User: How can a nanobody meet a site where greasy methionines, leucines and prolines sit among histidines and charges of both signs? The target is a bacterial VOC domain-containing protein.

Target sequence: MIKGIGHIALAVRDIEGVAAALCRTIGLPLPPIKTFPERRMKVALVEVGPVQLELLEDLSETGMIARHVAAHGNSIHHFCLITDAIDADLQELKQREVPLMDPVPREGLRGKRIAFISPELLKGIPIELSDP

Starting nanobody: QVQLQESGGGLVQPGGSLRLSCTASESLDSINMIGWYRQISGKERELVARIFKVDGIIDYSDSVKGRFTITRDNTKNTVYLQMNSLKRGDTAVYYCNALLVDGDIFEFIWGQGTQVTVSS

Expert: It has to cover nonpolar surface without stranding the polar groups nearby. Here CDR3 makes most of the contacts, helped by CDR2 and the framework. All structures and outcomes are computed from models of the interface, not measured. Numbering runs sequentially along each chain, without an antibody scheme. Changed residues always belong to the binder, and each step is compared with the parent, the best design so far.

User: What does leucine in place of Asp104 do?

Expert: Asp104 packs on target Leu109 and forms a salt bridge with target Arg110, though it lies near the like-charged target Glu128. The change is computed to be strongly unfavorable, and no reliable complex emerges. Losing the salt bridge probably costs more than relieving the repulsion gains.

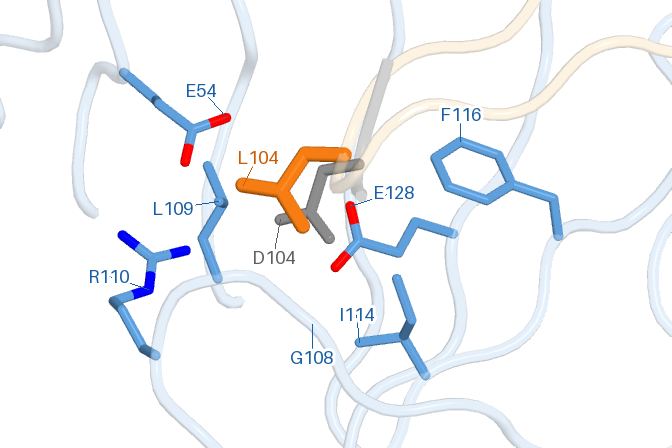
Leucine in place of Asp104 near target Leu109, Arg110 and Glu128, with the old side chain gray, the new one orange and target residues blue. These views use one predicted model apiece and draw its polar contacts as dashes; only those that persist from model to model count as bonds in the text.

User: What about threonine in place of Gly103, tyrosine in place of Phe106 and lysine in place of Phe108?

Expert: Gly103 makes a backbone hydrogen bond to target Arg106. Phe106 rests on the target's His77, Met101, Phe116 and Pro126, and Phe108 on its Met101 and Pro119. Together the changes are computed to be very unfavorable, leaving the binder's placement uncertain. Polar groups may suit this greasy patch poorly, but no single change can be blamed.

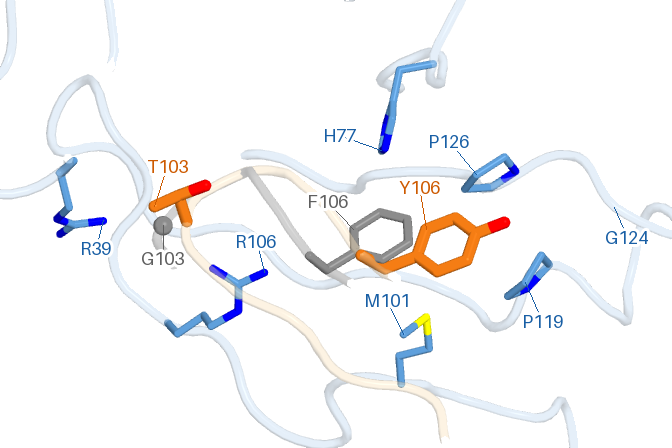
Tyrosine in place of Phe106 and threonine in place of Gly103, with target His77, Met101 and Arg106.

User: And leucine in place of Phe106, alone?

Expert: Replacing the ring that spans those four target residues is computed to be unfavorable. Leucine still packs on the target's His77, Phe116 and Pro126 and adds a backbone hydrogen bond to His77, but loses Met101. The smaller side chain seems unable to cover the whole patch.

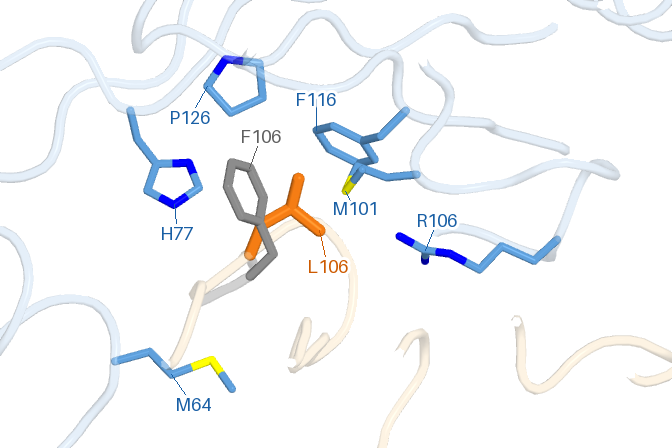
Leucine in place of Phe106, with target His77, Met101, Phe116 and Pro126.

User: How does leucine in place of Gly103 fare?

Expert: Glycine offers only its backbone bond to target Arg106. This change is computed to be favorable and enters the parent. Leucine keeps the bond and packs on the target's Arg39, Gly108 and Leu109, while binder Asp104 gains a hydrogen bond to target His7 and packing on target Glu54. The side chain probably fills vacant space and may help seat its neighbor.

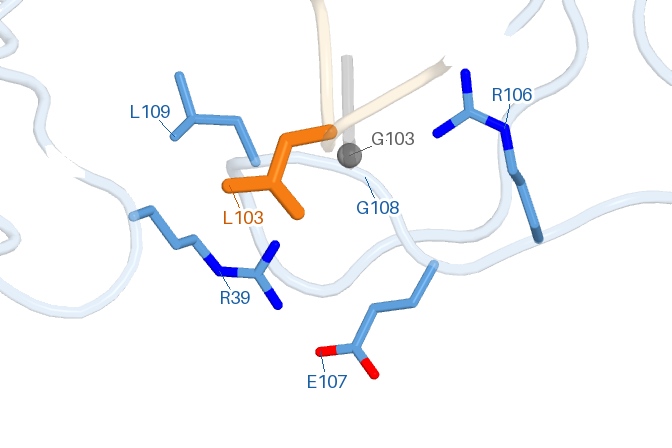
Leucine in place of Gly103, with target Arg39, Arg106, Gly108 and Leu109.

User: What follows from tryptophan in place of Leu99?

Expert: Leu99 packs on target Met101. The step is computed to be highly unfavorable. Tryptophan touches both Leu100 and Met101 of the target, and binder Leu100 settles against target Met64, but binder Val54 loses target Pro103. The bulky ring may shift the binder, although the contacts do not explain so large a penalty.

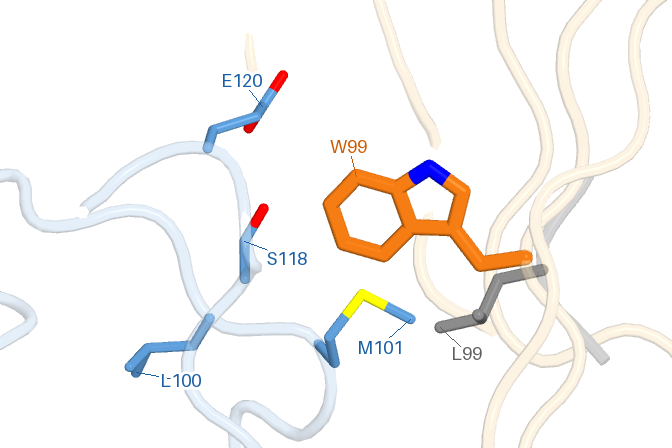
Tryptophan in place of Leu99, with target Leu100 and Met101.

User: Suppose we take tyrosine in place of Leu103, tyrosine in place of Phe106 and arginine in place of Glu107?

Expert: Leu103 and Phe106 make the packing contacts already described, while Glu107 lies on target Met64 and pairs with target Arg67. The combination is computed to be severely unfavorable, with no dependable binding geometry. Swapping a salt bridge for two positive charges is a plausible cause, but either tyrosine could contribute.

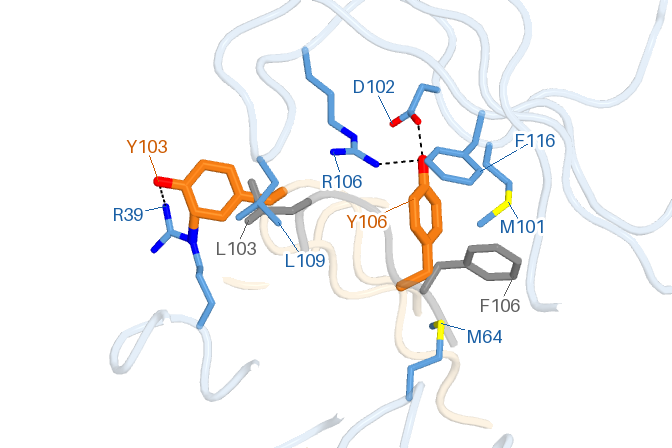
Tyrosines in place of Leu103 and Phe106, with target Arg39, Met101, Leu109 and Phe116.

User: What about tyrosine in place of Leu99, valine in place of Leu100 and isoleucine in place of Phe106?

Expert: Leu99 and Phe106 share target Met101, and binder Leu100 only grazes target Met64. This set is computed to be unfavorable. Tyr99 keeps Met101 and hydrogen bonds to the target's Asp102 and Arg106, and Val100 packs on Met64. However, Ile106 no longer packs on target His77 or Met101, despite a backbone bond to His77, and binder Asp104 loses target His7 and Glu54. Those losses may outweigh the gains.

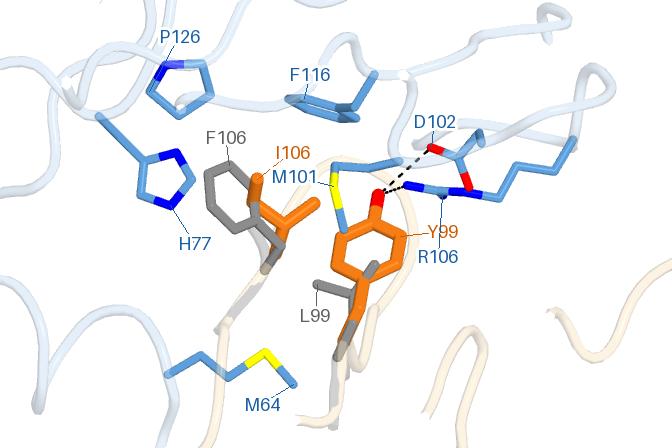
Isoleucine in place of Phe106 and tyrosine in place of Leu99, with target His77, Met101, Asp102 and Arg106.

User: In CDR2, what does leucine in place of Phe52 do?

Expert: Phe52 lies against target Pro103. Exchanging it is computed to be strongly unfavorable, and the complex cannot be modelled with confidence. Aromatic faces stack well on proline rings, and leucine probably cannot supply that fit.

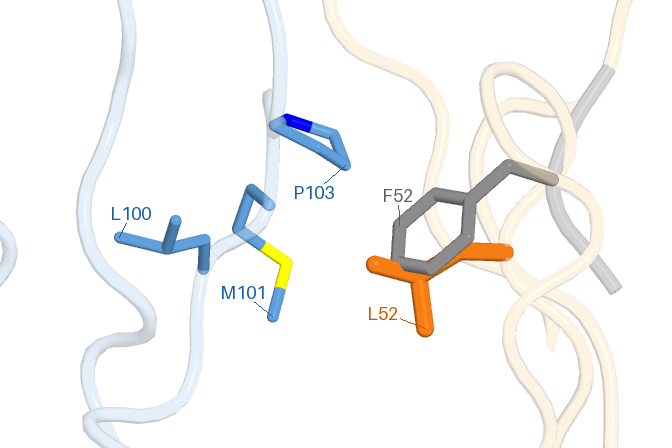
Leucine in place of Phe52, with target Met101 and Pro103.

User: And isoleucine in place of Asp102?

Expert: The binder's Asp102 forms a salt bridge with target Arg39. A large unfavorable effect is computed, again without a trustworthy placement. Isoleucine cannot pair with arginine, which suggests that this charge helps anchor the loop.

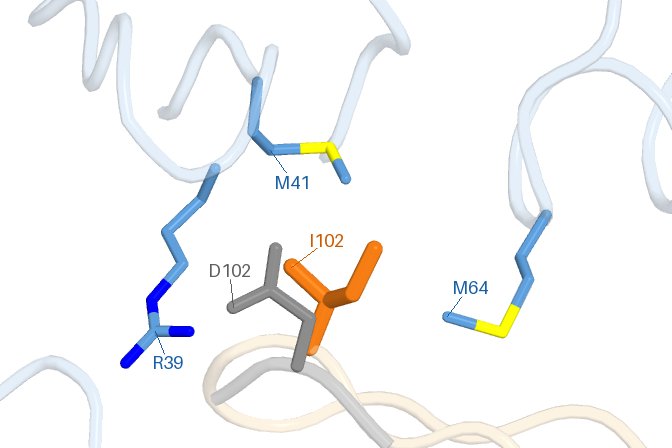
Isoleucine in place of Asp102, with target Arg39, Met41 and Met64.

User: How does leucine in place of Phe106 behave now that the parent carries Leu103?

Expert: The ring still touches the target's His77, Met101, Phe116 and Pro126. Here the change is computed to be very unfavorable, and no convincing complex forms. The direction matches the earlier result, so Leu103 apparently cannot compensate for the missing ring. Why the penalty grows is unclear.

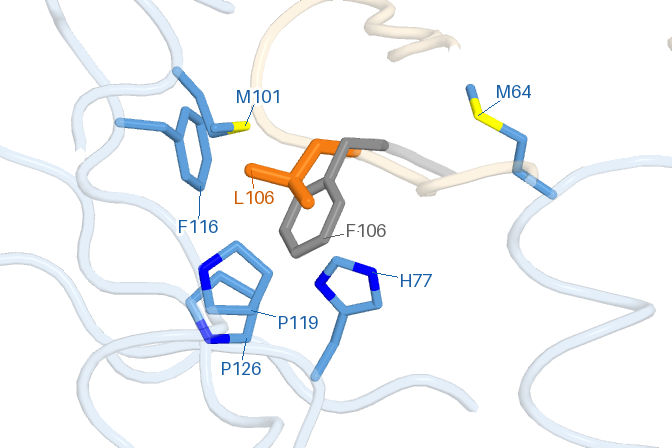
Leucine in place of Phe106, with target His77, Met101, Phe116 and Pro126.

User: What happens with valine in place of Glu107?

Expert: Glu107 combines packing on target Met64 with a salt bridge to target Arg67. The result is computed to be sharply unfavorable. Valine retains Met64 but loses Arg67, so the charge pair is likely the important part.

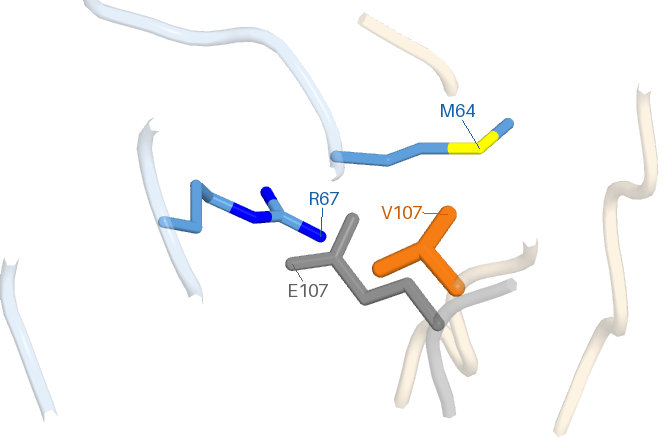
Valine in place of Glu107, with target Met64 and Arg67.

User: Consider tryptophan in place of Leu99, tryptophan in place of Val101 and asparagine in place of Phe108.

Expert: Leu99 touches target Met101, Val101 touches target Arg106, and Phe108 covers target Met101 and Pro119. Jointly, the changes are computed to be highly unfavorable. Both tryptophans reach Met101, with Trp99 adding Pro119 and Trp101 keeping Arg106. Asn108 makes no lasting contact, and binder Asp104 stops packing on target Leu109. Crowding and the lost phenylalanine may both matter, and Trp99 already fares badly alone.

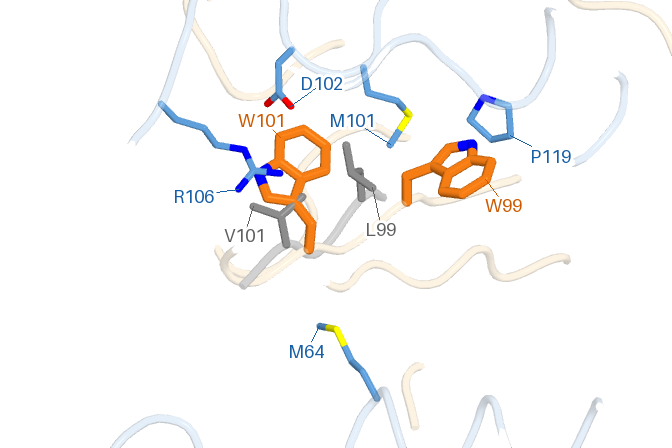
Tryptophans in place of Val101 and Leu99, with target Met101, Arg106 and Pro119.

User: In CDR1, what about histidine in place of Asn32?

Expert: Asn32 has no persistent contact with the target. The change is computed to be favorable, so His32 joins Leu103 in the parent. It hydrogen bonds to target Asp102 and the backbone of target Met101, while binder Ile105 gains packing on target Leu56. The ring probably reaches polar partners that asparagine falls short of.

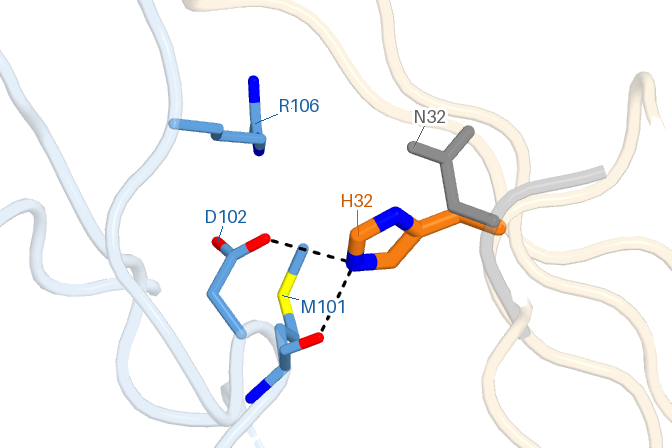
Histidine in place of Asn32, with target Met101, Asp102 and Arg106.

User: What comes of glutamate in place of Asp55, valine in place of Leu100 and glutamate in place of Asp104?

Expert: Asp55 has no stable partner, and binder Leu100 skims target Met64. Asp104 hydrogen bonds to the target's His7 and Leu109 backbone, packs on Leu109 and pairs with Arg110, close to the target's Glu54 and Glu128.

The trio is computed to be favorable, and all three are carried forward. Glu55 just brushes target Val104, and Val100 packs on Met64. Glu104 gives up the Leu109 backbone bond but keeps the other interactions, adding a hydrogen bond to target His78 and packing on target His78, Phe116 and Glu128. Its longer reach may help despite the nearby acids, but the step does not separate the three contributions.

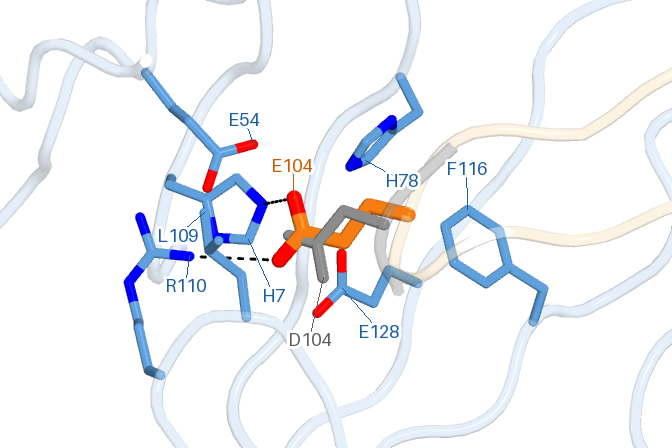
Glutamate in place of Asp104, with target His7, His78, Arg110 and Glu128.

User: And leucine in place of each of Phe52, Glu104 and Phe106?

Expert: Phe52 rests on target Pro103, Glu104 holds those histidines and the arginine, and Phe106 now includes target Pro119 in its patch. This step is computed to be strongly unfavorable, with no credible pose. Leucine also fares poorly at each position separately, probably for lack of a ring or a charge.

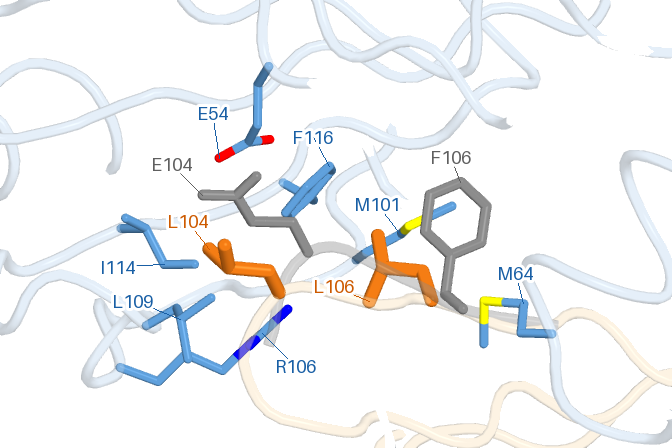
Leucines in place of Glu104 and Phe106, with target Glu54, Met101, Leu109 and Phe116.

User: What does aspartate in place of Ser30 do?

Expert: Ser30 makes no regular contact with the target. The effect is computed to be about neutral, and the parent stays. Aspartate finds no partner either, presumably because this position lies outside the interface.

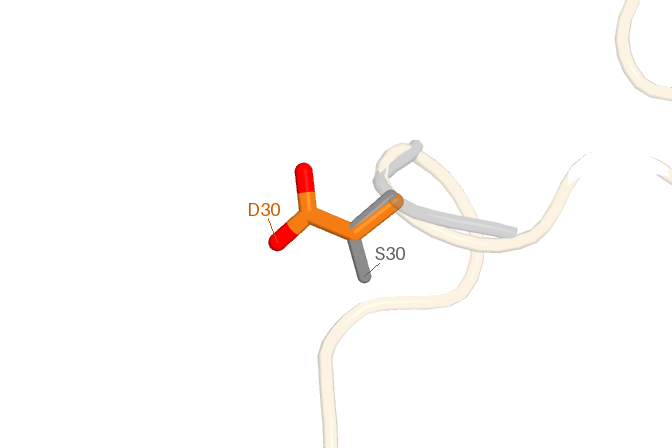
Aspartate in place of Ser30, with no target residue near enough to draw.

User: Which design is best overall?

Expert: The one carrying His32, Glu55, Val100, Leu103 and Glu104. It is computed to be far more favorable than the start, with a confidently predicted interface.

Its sequence: QVQLQESGGGLVQPGGSLRLSCTASESLDSIHMIGWYRQISGKERELVARIFKVEGIIDYSDSVKGRFTITRDNTKNTVYLQMNSLKRGDTAVYYCNALVVDLEIFEFIWGQGTQVTVSS

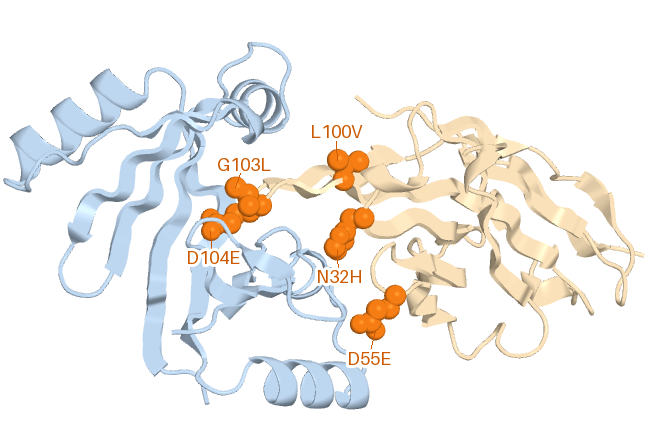
The final complex, with the target pale blue, the binder pale orange and side chains that differ from the start as orange spheres.

User: So what does this target want from a binder?

Expert: The predictions favor three acids in CDR3: Asp102 for target Arg39, Glu107 for target Arg67, and an acid at 104 for target Arg110 and the nearby histidines. Glutamate at 104 is supported only alongside Glu55 and Val100.

They also favor phenylalanine at 106, across the target's His77, Met101, Phe116 and Pro126, and at 52, against target Pro103. Binder Ile105 and Phe108 extend the nonpolar contact, though neither is changed alone. Leucine at 103 packs beside target Leu109, and histidine at 32 supplies hydrogen bonds to target Met101 and Asp102.

The models argue against nonpolar replacements for the three acids, aliphatic substitutes for Phe52 or Phe106, and tryptophan at 99, where extra contact comes with weaker predicted binding.